The target was a DUF982 domain-containing protein from Phyllobacterium, or possibly one domain of it. Its site was a largely helical surface that mixed nonpolar and charged side chains, and the binder was an antibody Fv.

Target sequence: MDDVPFQSLVLRPARRGKPRHVSSVGQALAFLKNDWTHKQGPACLRAKLTCTGALEGHFSPVEARAAFLDALLDAGIRVEEGNTTFMETLTNTLRAVRE

Starting design: VH: EVQLVESGGGLIQPGGSLRLSCVVSGFTSNNFLESWIRQAPGKGLEWVSVIIGSRVTVYADSVKGRFTISRDSSQNTLYLQMNSLRAEDTAVYYCARYDNYGFAWGQGTLVTVSS VL: DIQMTQSPSPLSASVGDRVTITCQASQDIFHDLNWYQQKPGKAPKLLIHDATTLQAGVPSRFSGSGSGTDFTFTISSLQPEDIATYYCQQLSGIPFTFGGGTKVEIK

The two are predicted to dock like this:
């Protein structure tokens, strides 16, 4: 089962600790299954099912990312977007327009 | 509390069609999953289908191509359209919902497929 | 499909006995397992979700343990009202399969 990338998310711990980078559906699913320390509420279950479905071709990676983000926010986990690829794309687009 | 009430069961001949309804009432949230589960007389529970976010539908292999799960958000009602019914589809059909206010099952509706 | 093997079935015990029911998954399901109680003629009722978490209002004599492939449901002191069939269900992968059930009877 091939992993599917998406625009990365950076999970920030509330206290000292290393930020977690999640940039694929497979990484999101692994986090939900292996590293989840919060209540398994419906948002978490929905995220696991949507990520599994995305790996099986039922959802886009964007839908899986959105479901994962909803679960993180429902659990009160602080999240920021990781933008390296996004910033590169924006930079290239602006350069093309200017000249 | 969330309450679920199934309806639409009955006696039907093989090859026939039925549509089951499950009316969801009480305080609900947008973050939910809804399923159909069935139980043949004297047998165990069998998952039939789930709808996720009103877009994605997934089915057990035994009902794929014959059953369709759907939802009407304006009436807060879950449906199961059952076509090409077979004797082995005879069961009590339950709807179930999991959301931020809890996990609930309906009381079930009996579908009997017999000549 | 993930197969769930539930044992024993049936089970007879006396009031006050410790009752243990097991479920074994055919692959790692982590902790994505529910336990349900179904009394005759009634809809199932969720007792335990996420393998170990007791639903609000469920008596403390019920408990769940395990992760991965091996799971245990325990009634610490069987009561007459606990006569029912108990099911496990995995929620780790589609389709969300149930165990075959364990009918608990008072002898």
């Amino acid at each position: 089962m091939d992993d599917v990338p998406f625009q990365s998310l950076v999970l920030r711990p509330a206290r000292r600790g290393k930020p977690r980078h999640v940039s694929s559906v497979g990484q999101a699913l692994a986090f939900l299954k292996n590293d989840w320390t919060h209540k398994q509420g419906p948002a978490c279950l929905r995220a696991k099912l949507t990520c599994t479905g995305a790996l099986e071709g039922h959802f886009s990676p964007v839908e899986a990312r959105a479901a994962f983000l909803d679960a993180l926010l429902d659990a009160g986990i602080r999240v920021e977007e990781g933008n390296t690829t996004f910033m590169e794309t924006l930079t290239n687009t602006l350069r093309a327009v200017r000249e | 509390e969330v309450q679920l009430v199934e309806s639409g069961g009955g006696l039907i001949q093989p090859g026939g069609s039925l549509r089951l309804s499950c009316v969801v009432s009480g305080f609900t949230s947008n973050n939910f999953l809804e399923s159909w589960i069935r139980q043949a007389p004297g047998k165990g529970l069998e998952w039939v289908s789930v709808i996720i976010g009103s877009r994605v539908t997934v089915y057990a292999d035994s009902v794929k191509g014959r059953f369709t799960i759907s939802r009407d958000s304006s009436q807060n009602t879950l449906y199961l359209q059952m076509n090409s019914l077979r004797a082995e589809d005879t069961a009590v059909y339950y709807c179930a919902r999991y959301d931020n206010y809890g996990f609930a099952w309906g009381q079930g509706t009996l579908v009997t497929v017999s000549s | 499909d993930i197969q769930m093997t539930q044992s024993p079935s049936p089970l007879s015990a006396s009031v006050g006995d410790r009752v243990t029911i097991t479920c074994q998954a055919s692959q790692d399901i982590f902790h994505d397992l529910n336990w349900y109680q179904q009394k005759p003629g009634k809809a199932p009722k969720l007792l335990i979700h996420d393998a170990t978490t007791l639903q609000a209002g469920v008596p403390s004599r019920f408990s769940g343990s395990g992760s991965g492939t091996d799971f245990t449901f325990t009634i610490s002191s069987l009561q007459p009202e606990d006569i029912a069939t108990y099911y496990c269900q995995q929620l780790s992968g589609i389709p969300f399969t149930f165990g075959g059930g364990t009918k608990v009877e008072i002898k």

All structures and outcomes described here are predictions from a model, and none was checked by experiment. Numbering runs sequentially along each chain rather than following an antibody convention.

At the start, heavy-chain L33, I52, V56 and Y98 and light-chain L91 and F96 covered a nonpolar patch formed by target P42, L45, L49 and F59. Salt bridges joined heavy-chain R55 to target E63 and light-chain D32 to target K48. Each round mutated the best design so far, the incumbent, and was judged against it.

Round 1 changed Y to R at heavy-chain position 98 and D to G at light-chain position 32. The tyrosine, in CDR-H3, had rested against target G41, P42 and L45, while the aspartate had paired with target K48. Predicted affinity was lower, and the starting design stayed. The variant could not be placed reliably on the target. Putting a charge on a nonpolar surface and removing a salt bridge were both plausible costs.

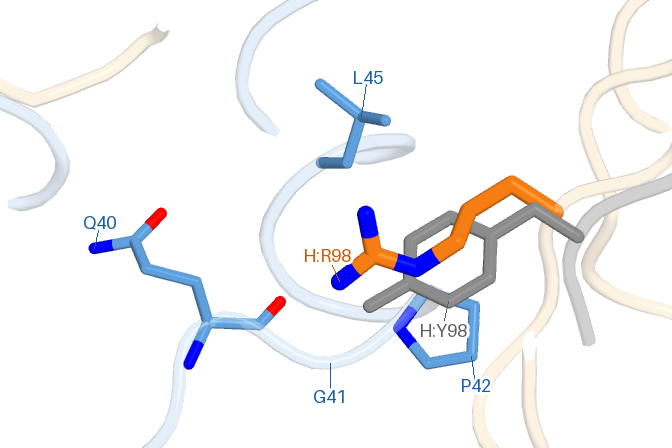
Y to R at heavy-chain position 98, laid onto the earlier pose, with the old side chain gray, the new one orange and target Q40, G41, P42 and L45 blue. Each close-up shows one of several predicted models, with close polar atoms joined by dashes; the text follows the consensus of the predictions, so the two can differ.

Round 2 changed the same tyrosine, Y to P at heavy-chain position 98, along with D to H at light-chain position 50, which had touched target Q40. The pair was expected to hurt and was discarded. No dependable binding geometry emerged. Proline lacks an aromatic face and restricts the backbone, which may have disturbed CDR-H3, although the histidine could also have contributed.

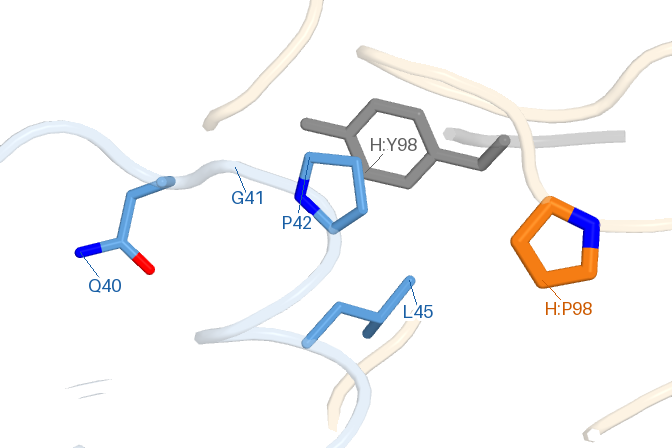
Y to P at heavy-chain position 98, beside target Q40, G41, P42 and L45.

Round 3 made a single mutation in CDR-H2, V to A at heavy-chain position 58, where the valine had no persistent contact with the target. The variant was superior by the score and became the incumbent. Alanine made no persistent contact either, so the contacts did not explain the gain.

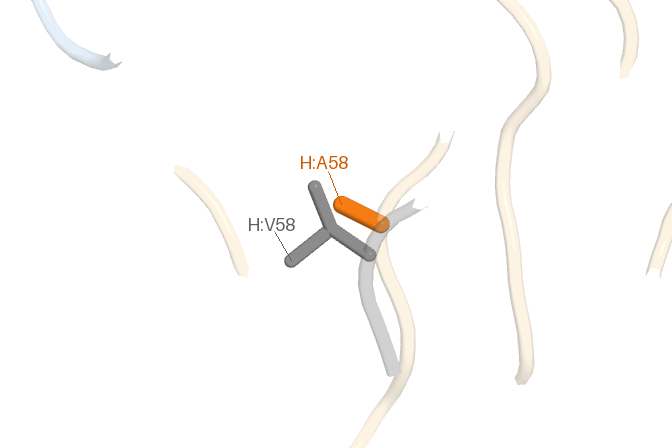
V to A at heavy-chain position 58, with no target residue near enough to draw.

Round 4 combined S to P at heavy-chain position 54 with G to R at light-chain position 93. The serine had lacked a regular partner, and the glycine, in CDR-L3, had only grazed target L49. Predicted affinity was much higher, and both mutations were carried forward.

The arginine lay against target T52 and formed a salt bridge with target E56. Elsewhere, target R46 gained hydrogen bonds from the backbone of heavy-chain F32 and I52, and packing from heavy-chain L33. A long, positive side chain reaching an acidic residue offered a likely explanation. However, the proline, though still without a partner, might have helped by stiffening CDR-H2, and the two effects were not separated.

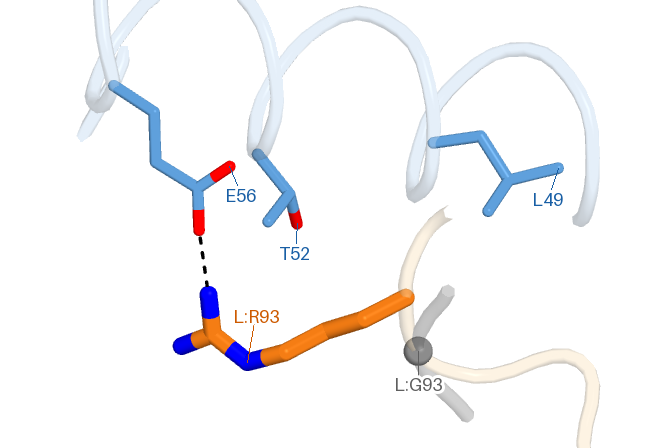
G to R at light-chain position 93, with target L49, T52 and E56.

Round 5 changed L to Y at heavy-chain position 33 and F to M at light-chain position 30. The leucine, in CDR-H1, had nestled among target P42, L45 and R46, and the phenylalanine had leaned on target K33. The combination was predicted to be severely damaging and was dropped. The model gave no trustworthy complex. Tyrosine may have been too bulky for the leucine's space, but the methionine's share was unknown.

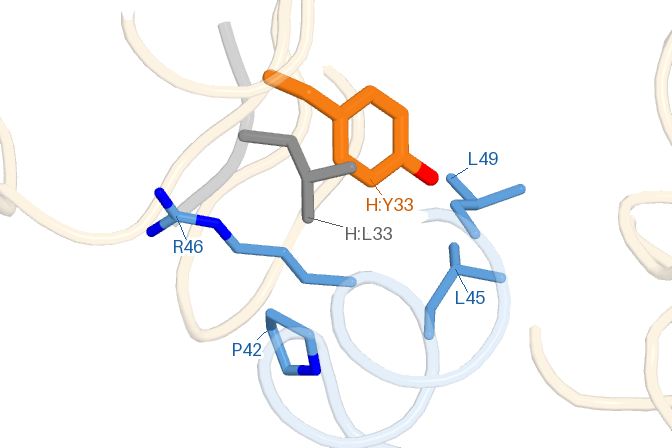
L to Y at heavy-chain position 33, among target P42, L45, R46 and L49.

Round 6 revisited that leucine with L to I at heavy-chain position 33, and added R to K at light-chain position 93, the partner of target T52 and E56. Predicted affinity was essentially unchanged, so the incumbent stood. Isoleucine kept target L45 and R46 but lost P42, while lysine kept the bridge to target E56 but lost T52. Preserving nonpolar bulk at one position and positive charge at the other apparently sufficed.

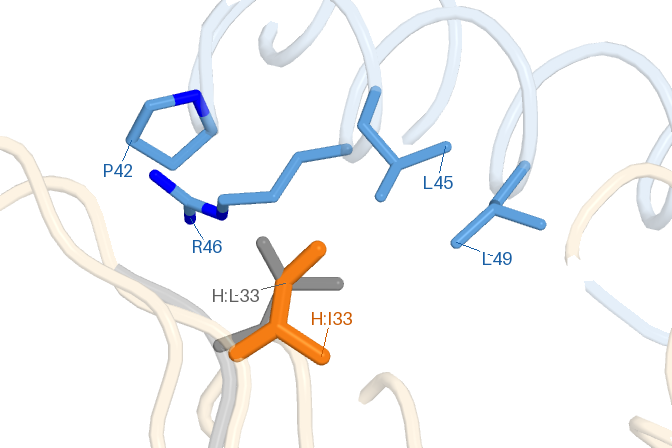
L to I at heavy-chain position 33, with target P42, L45, R46 and L49.

Round 7 paired G to T at heavy-chain position 53 with F to D at light-chain position 30. The glycine had brushed target R46, and the phenylalanine had rested on target K33. The modelled interface improved, and both mutations entered the incumbent. Threonine made only glancing contact with target R46 and E63, and aspartate had no lasting partner. These contacts left the gain unexplained, though they suggested that the ring on target K33 was dispensable.

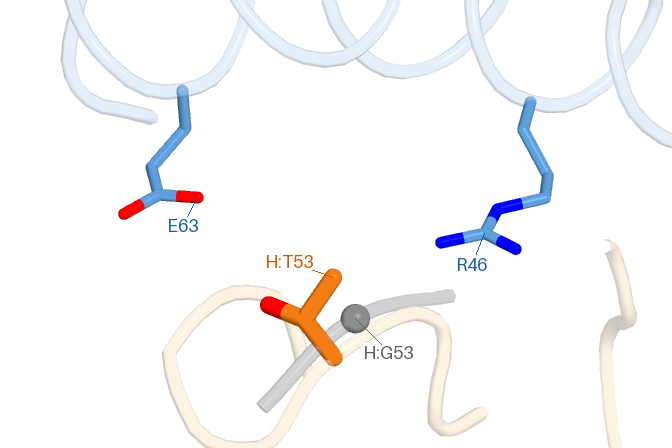
G to T at heavy-chain position 53, near target R46 and E63.

Round 8 changed N to M at heavy-chain position 31 and A to W at heavy-chain position 58. The asparagine had touched target A43 and hydrogen-bonded to target R46, whereas the alanine had scarcely reached target F59. This variant was far inferior by the score and was set aside.

Methionine contacted target A43 and D70 but lost the hydrogen bond. Tryptophan settled on target F59, while light-chain I94 lost its contact there and heavy-chain R55 lost its bridge to target E63. The large ring may have displaced useful neighbours, and the missing hydrogen bond may have added to the cost.

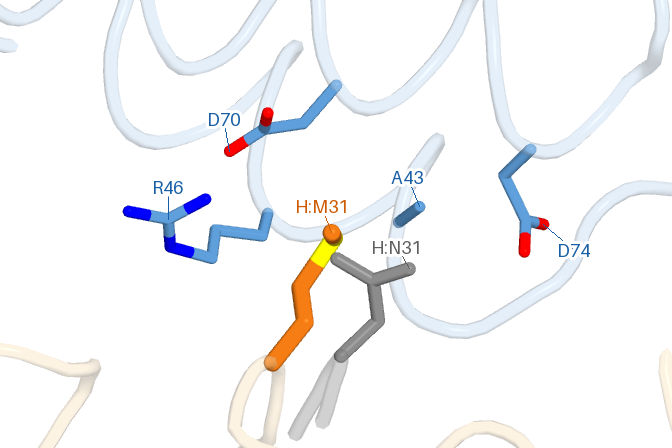
N to M at heavy-chain position 31, with target A43, R46, D70 and D74.

Round 9 changed only D to Y at heavy-chain position 99, which had lightly touched target P42. The modelled interface deteriorated, and the aspartate was retained. The new tyrosine found no stable partner. Heavy-chain Y98 gained a hydrogen bond to the backbone of target Q40, and heavy-chain Y101 met target K39 and Q40. Meanwhile, heavy-chain L33, I52 and V56 lost target P42, L49 and T50, respectively. The antibody seemed to have shifted, trading central packing for contacts at the edge.

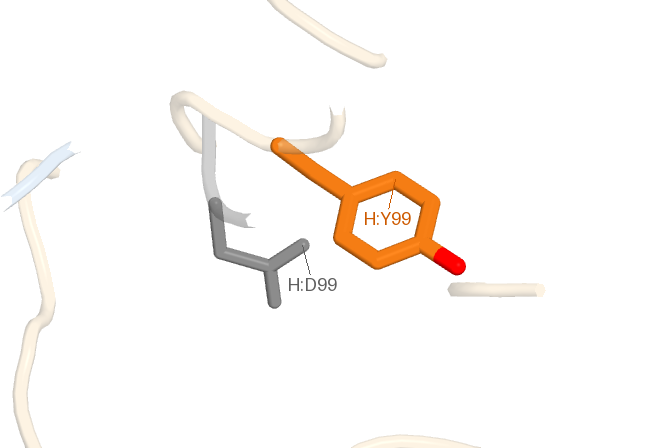
D to Y at heavy-chain position 99, with the old binder laid onto the new pose and no target residue near enough to draw.

Round 10 combined L to I at heavy-chain position 33 with N to D at heavy-chain position 100. The leucine had contacted target P42, L45 and R46, and the asparagine had skimmed target P42 and D74. The pair was predicted to be tolerated, without displacing the incumbent. Isoleucine again gave up target P42, which heavy-chain N31 now touched. The aspartate sat near the like charge of target D74, but any repulsion appeared small or offset.

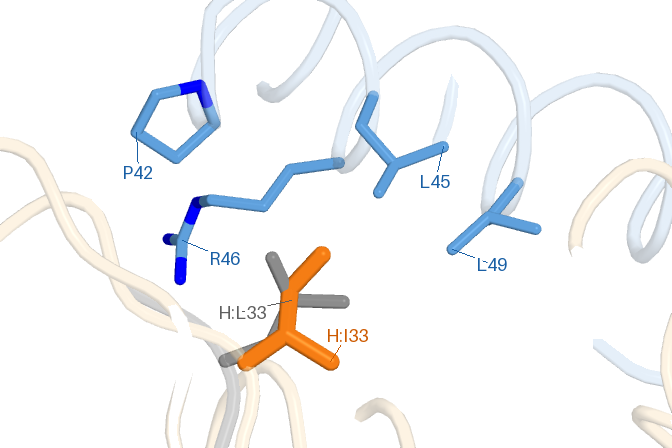
L to I at heavy-chain position 33, beside target P42, L45, R46 and L49.

Round 11 changed F to Q at heavy-chain position 32 and V to R at heavy-chain position 56. The phenylalanine had just reached target R46, and the valine had packed against target T50, F59 and E63. Together the mutations were expected to hurt, and neither was kept.

The glutamine's backbone hydrogen-bonded to target R46. Arginine touched target F59, bridged to target E63 and hydrogen-bonded to the backbone of target H58. However, heavy-chain I52 lost its packing on target R46 and L49, as did heavy-chain R55 on target E63. The new polar contacts probably failed to repay that loss.

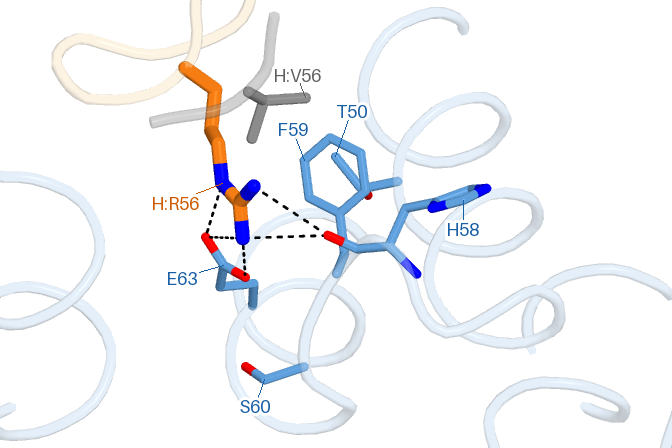
V to R at heavy-chain position 56, with target T50, H58, F59, S60 and E63.

Round 12 joined L to I at heavy-chain position 33 with I to L at heavy-chain position 52. The former residue had touched target P42, L45 and R46, the latter target R46 and L49. The variant was about level by the score, and the incumbent remained. Heavy-chain L52 kept both partners and added target F59 and a backbone hydrogen bond to target R46. Heavy-chain I33 lacked the target P42 contact, and heavy-chain V56 lost target T50, so gains and losses may have cancelled.

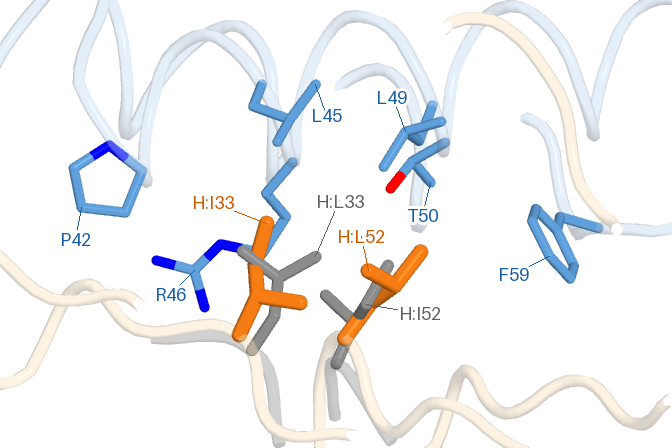
I to L at heavy-chain position 52 and L to I at heavy-chain position 33, with target P42, L45, R46, L49, T50 and F59.

Round 13 changed F to K at light-chain position 96, whose ring had lain against target L49. Predicted affinity hardly moved, and the mutation was not adopted. Lysine made only faint contact with that leucine, but light-chain I94 now packed against it, perhaps compensating for the missing ring.

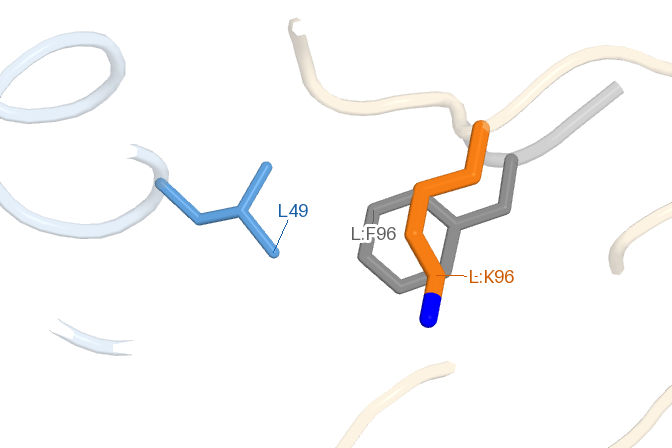
F to K at light-chain position 96, next to target L49.

Round 14 changed L to M at heavy-chain position 33 and Y to P at heavy-chain position 98. Between them, the old residues had covered target G41, P42, L45 and R46. Predicted affinity was much lower, leaving the incumbent in place. The variant's position on the target was uncertain. Altering two side chains that shared target P42 and L45 probably undermined the central packing, though neither mutation was tried alone.

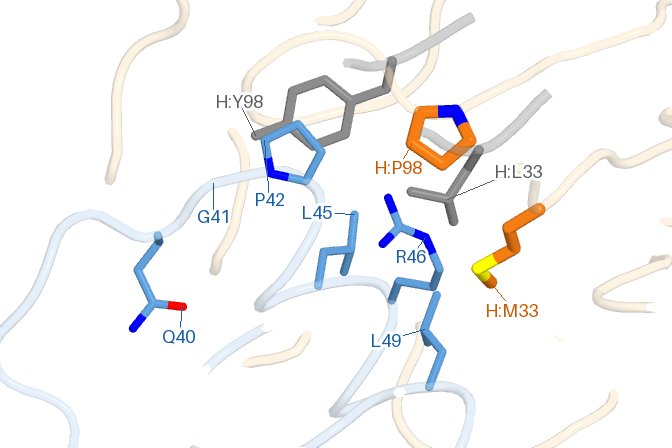
L to M at heavy-chain position 33 and Y to P at heavy-chain position 98, with target Q40, G41, P42, L45, R46 and L49.

Round 15 paired I to L at heavy-chain position 52 with Y to F at heavy-chain position 98. The isoleucine had contacted target R46 and L49, and the tyrosine target G41, P42 and L45. The modelled interface neither improved nor deteriorated appreciably, so the incumbent held. Leucine repeated its contacts from round 12, and heavy-chain V56 again lost target T50. Phenylalanine preserved the tyrosine's packing, suggesting that the ring mattered more than the hydroxyl.

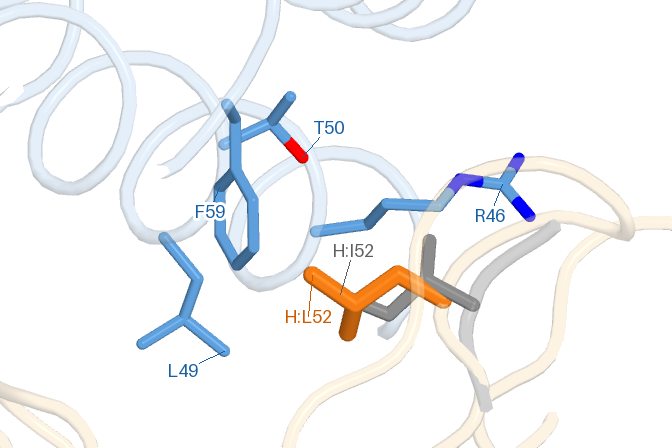
I to L at heavy-chain position 52, with target R46, L49, T50 and F59.

Round 16 combined Y to F at heavy-chain position 98, over target G41, P42 and L45, with S to D at light-chain position 92, which had grazed target L49. The mutations were predicted to be tolerated but offered no clear advantage, and were not retained. The ring again kept its contacts, and aspartate formed a salt bridge with target K33. That bridge may have gained little more than it cost to draw the charges away from water.

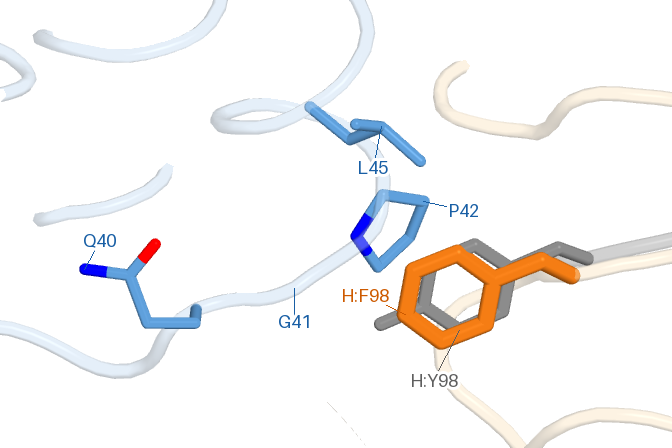
Y to F at heavy-chain position 98, with target Q40, G41, P42 and L45.

The best design overall was the incumbent from round 7, whose predicted affinity was far higher than that of the starting design. It carried G to T, S to P and V to A at heavy-chain positions 53, 54 and 58, with F to D and G to R at light-chain positions 30 and 93.

Final design: VH: EVQLVESGGGLIQPGGSLRLSCVVSGFTSNNFLESWIRQAPGKGLEWVSVIITPRVTAYADSVKGRFTISRDSSQNTLYLQMNSLRAEDTAVYYCARYDNYGFAWGQGTLVTVSS VL: DIQMTQSPSPLSASVGDRVTITCQASQDIDHDLNWYQQKPGKAPKLLIHDATTLQAGVPSRFSGSGSGTDFTFTISSLQPEDIATYYCQQLSRIPFTFGGGTKVEIK

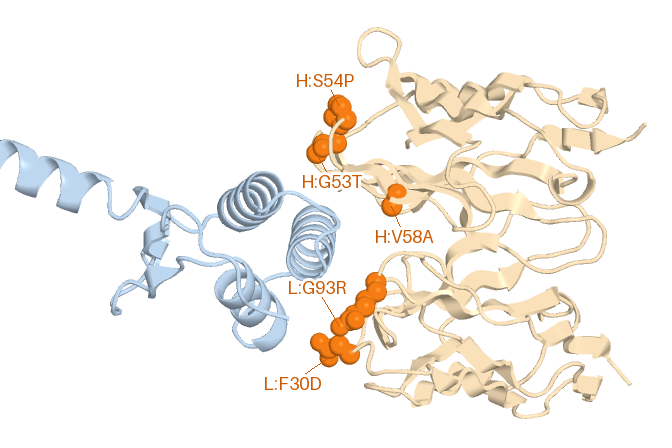
The final complex, with the target pale blue, the binder pale orange and side chains that differ from the start shown as orange spheres.

For this target, the predictions favored a closely fitted nonpolar centre. That meant an aromatic ring, Y or F, at heavy-chain position 98 over target G41, P42 and L45, and L or I at heavy-chain positions 33 and 52 along target L45, R46 and L49. Heavy-chain V56 and light-chain I94 covered target F59, with a small alanine preferred nearby at heavy-chain position 58. Light-chain position 96 was more permissive, accepting F or K.

Around that centre, the favored designs had complementary polar groups: R or K at light-chain position 93 for target E56, heavy-chain R55 for target E63, light-chain D32 for target K48, and hydrogen bonds from heavy-chain N31 and the heavy-chain N30 backbone to target R46. The predictions argued against tyrosine at heavy-chain position 99. On the weaker evidence of paired mutations, they also disfavored heavy-chain P or R at 98, Y or M at 33, M at 31, R at 56 and W at 58. New contacts were not predicted to pay when they came at the expense of the existing packing.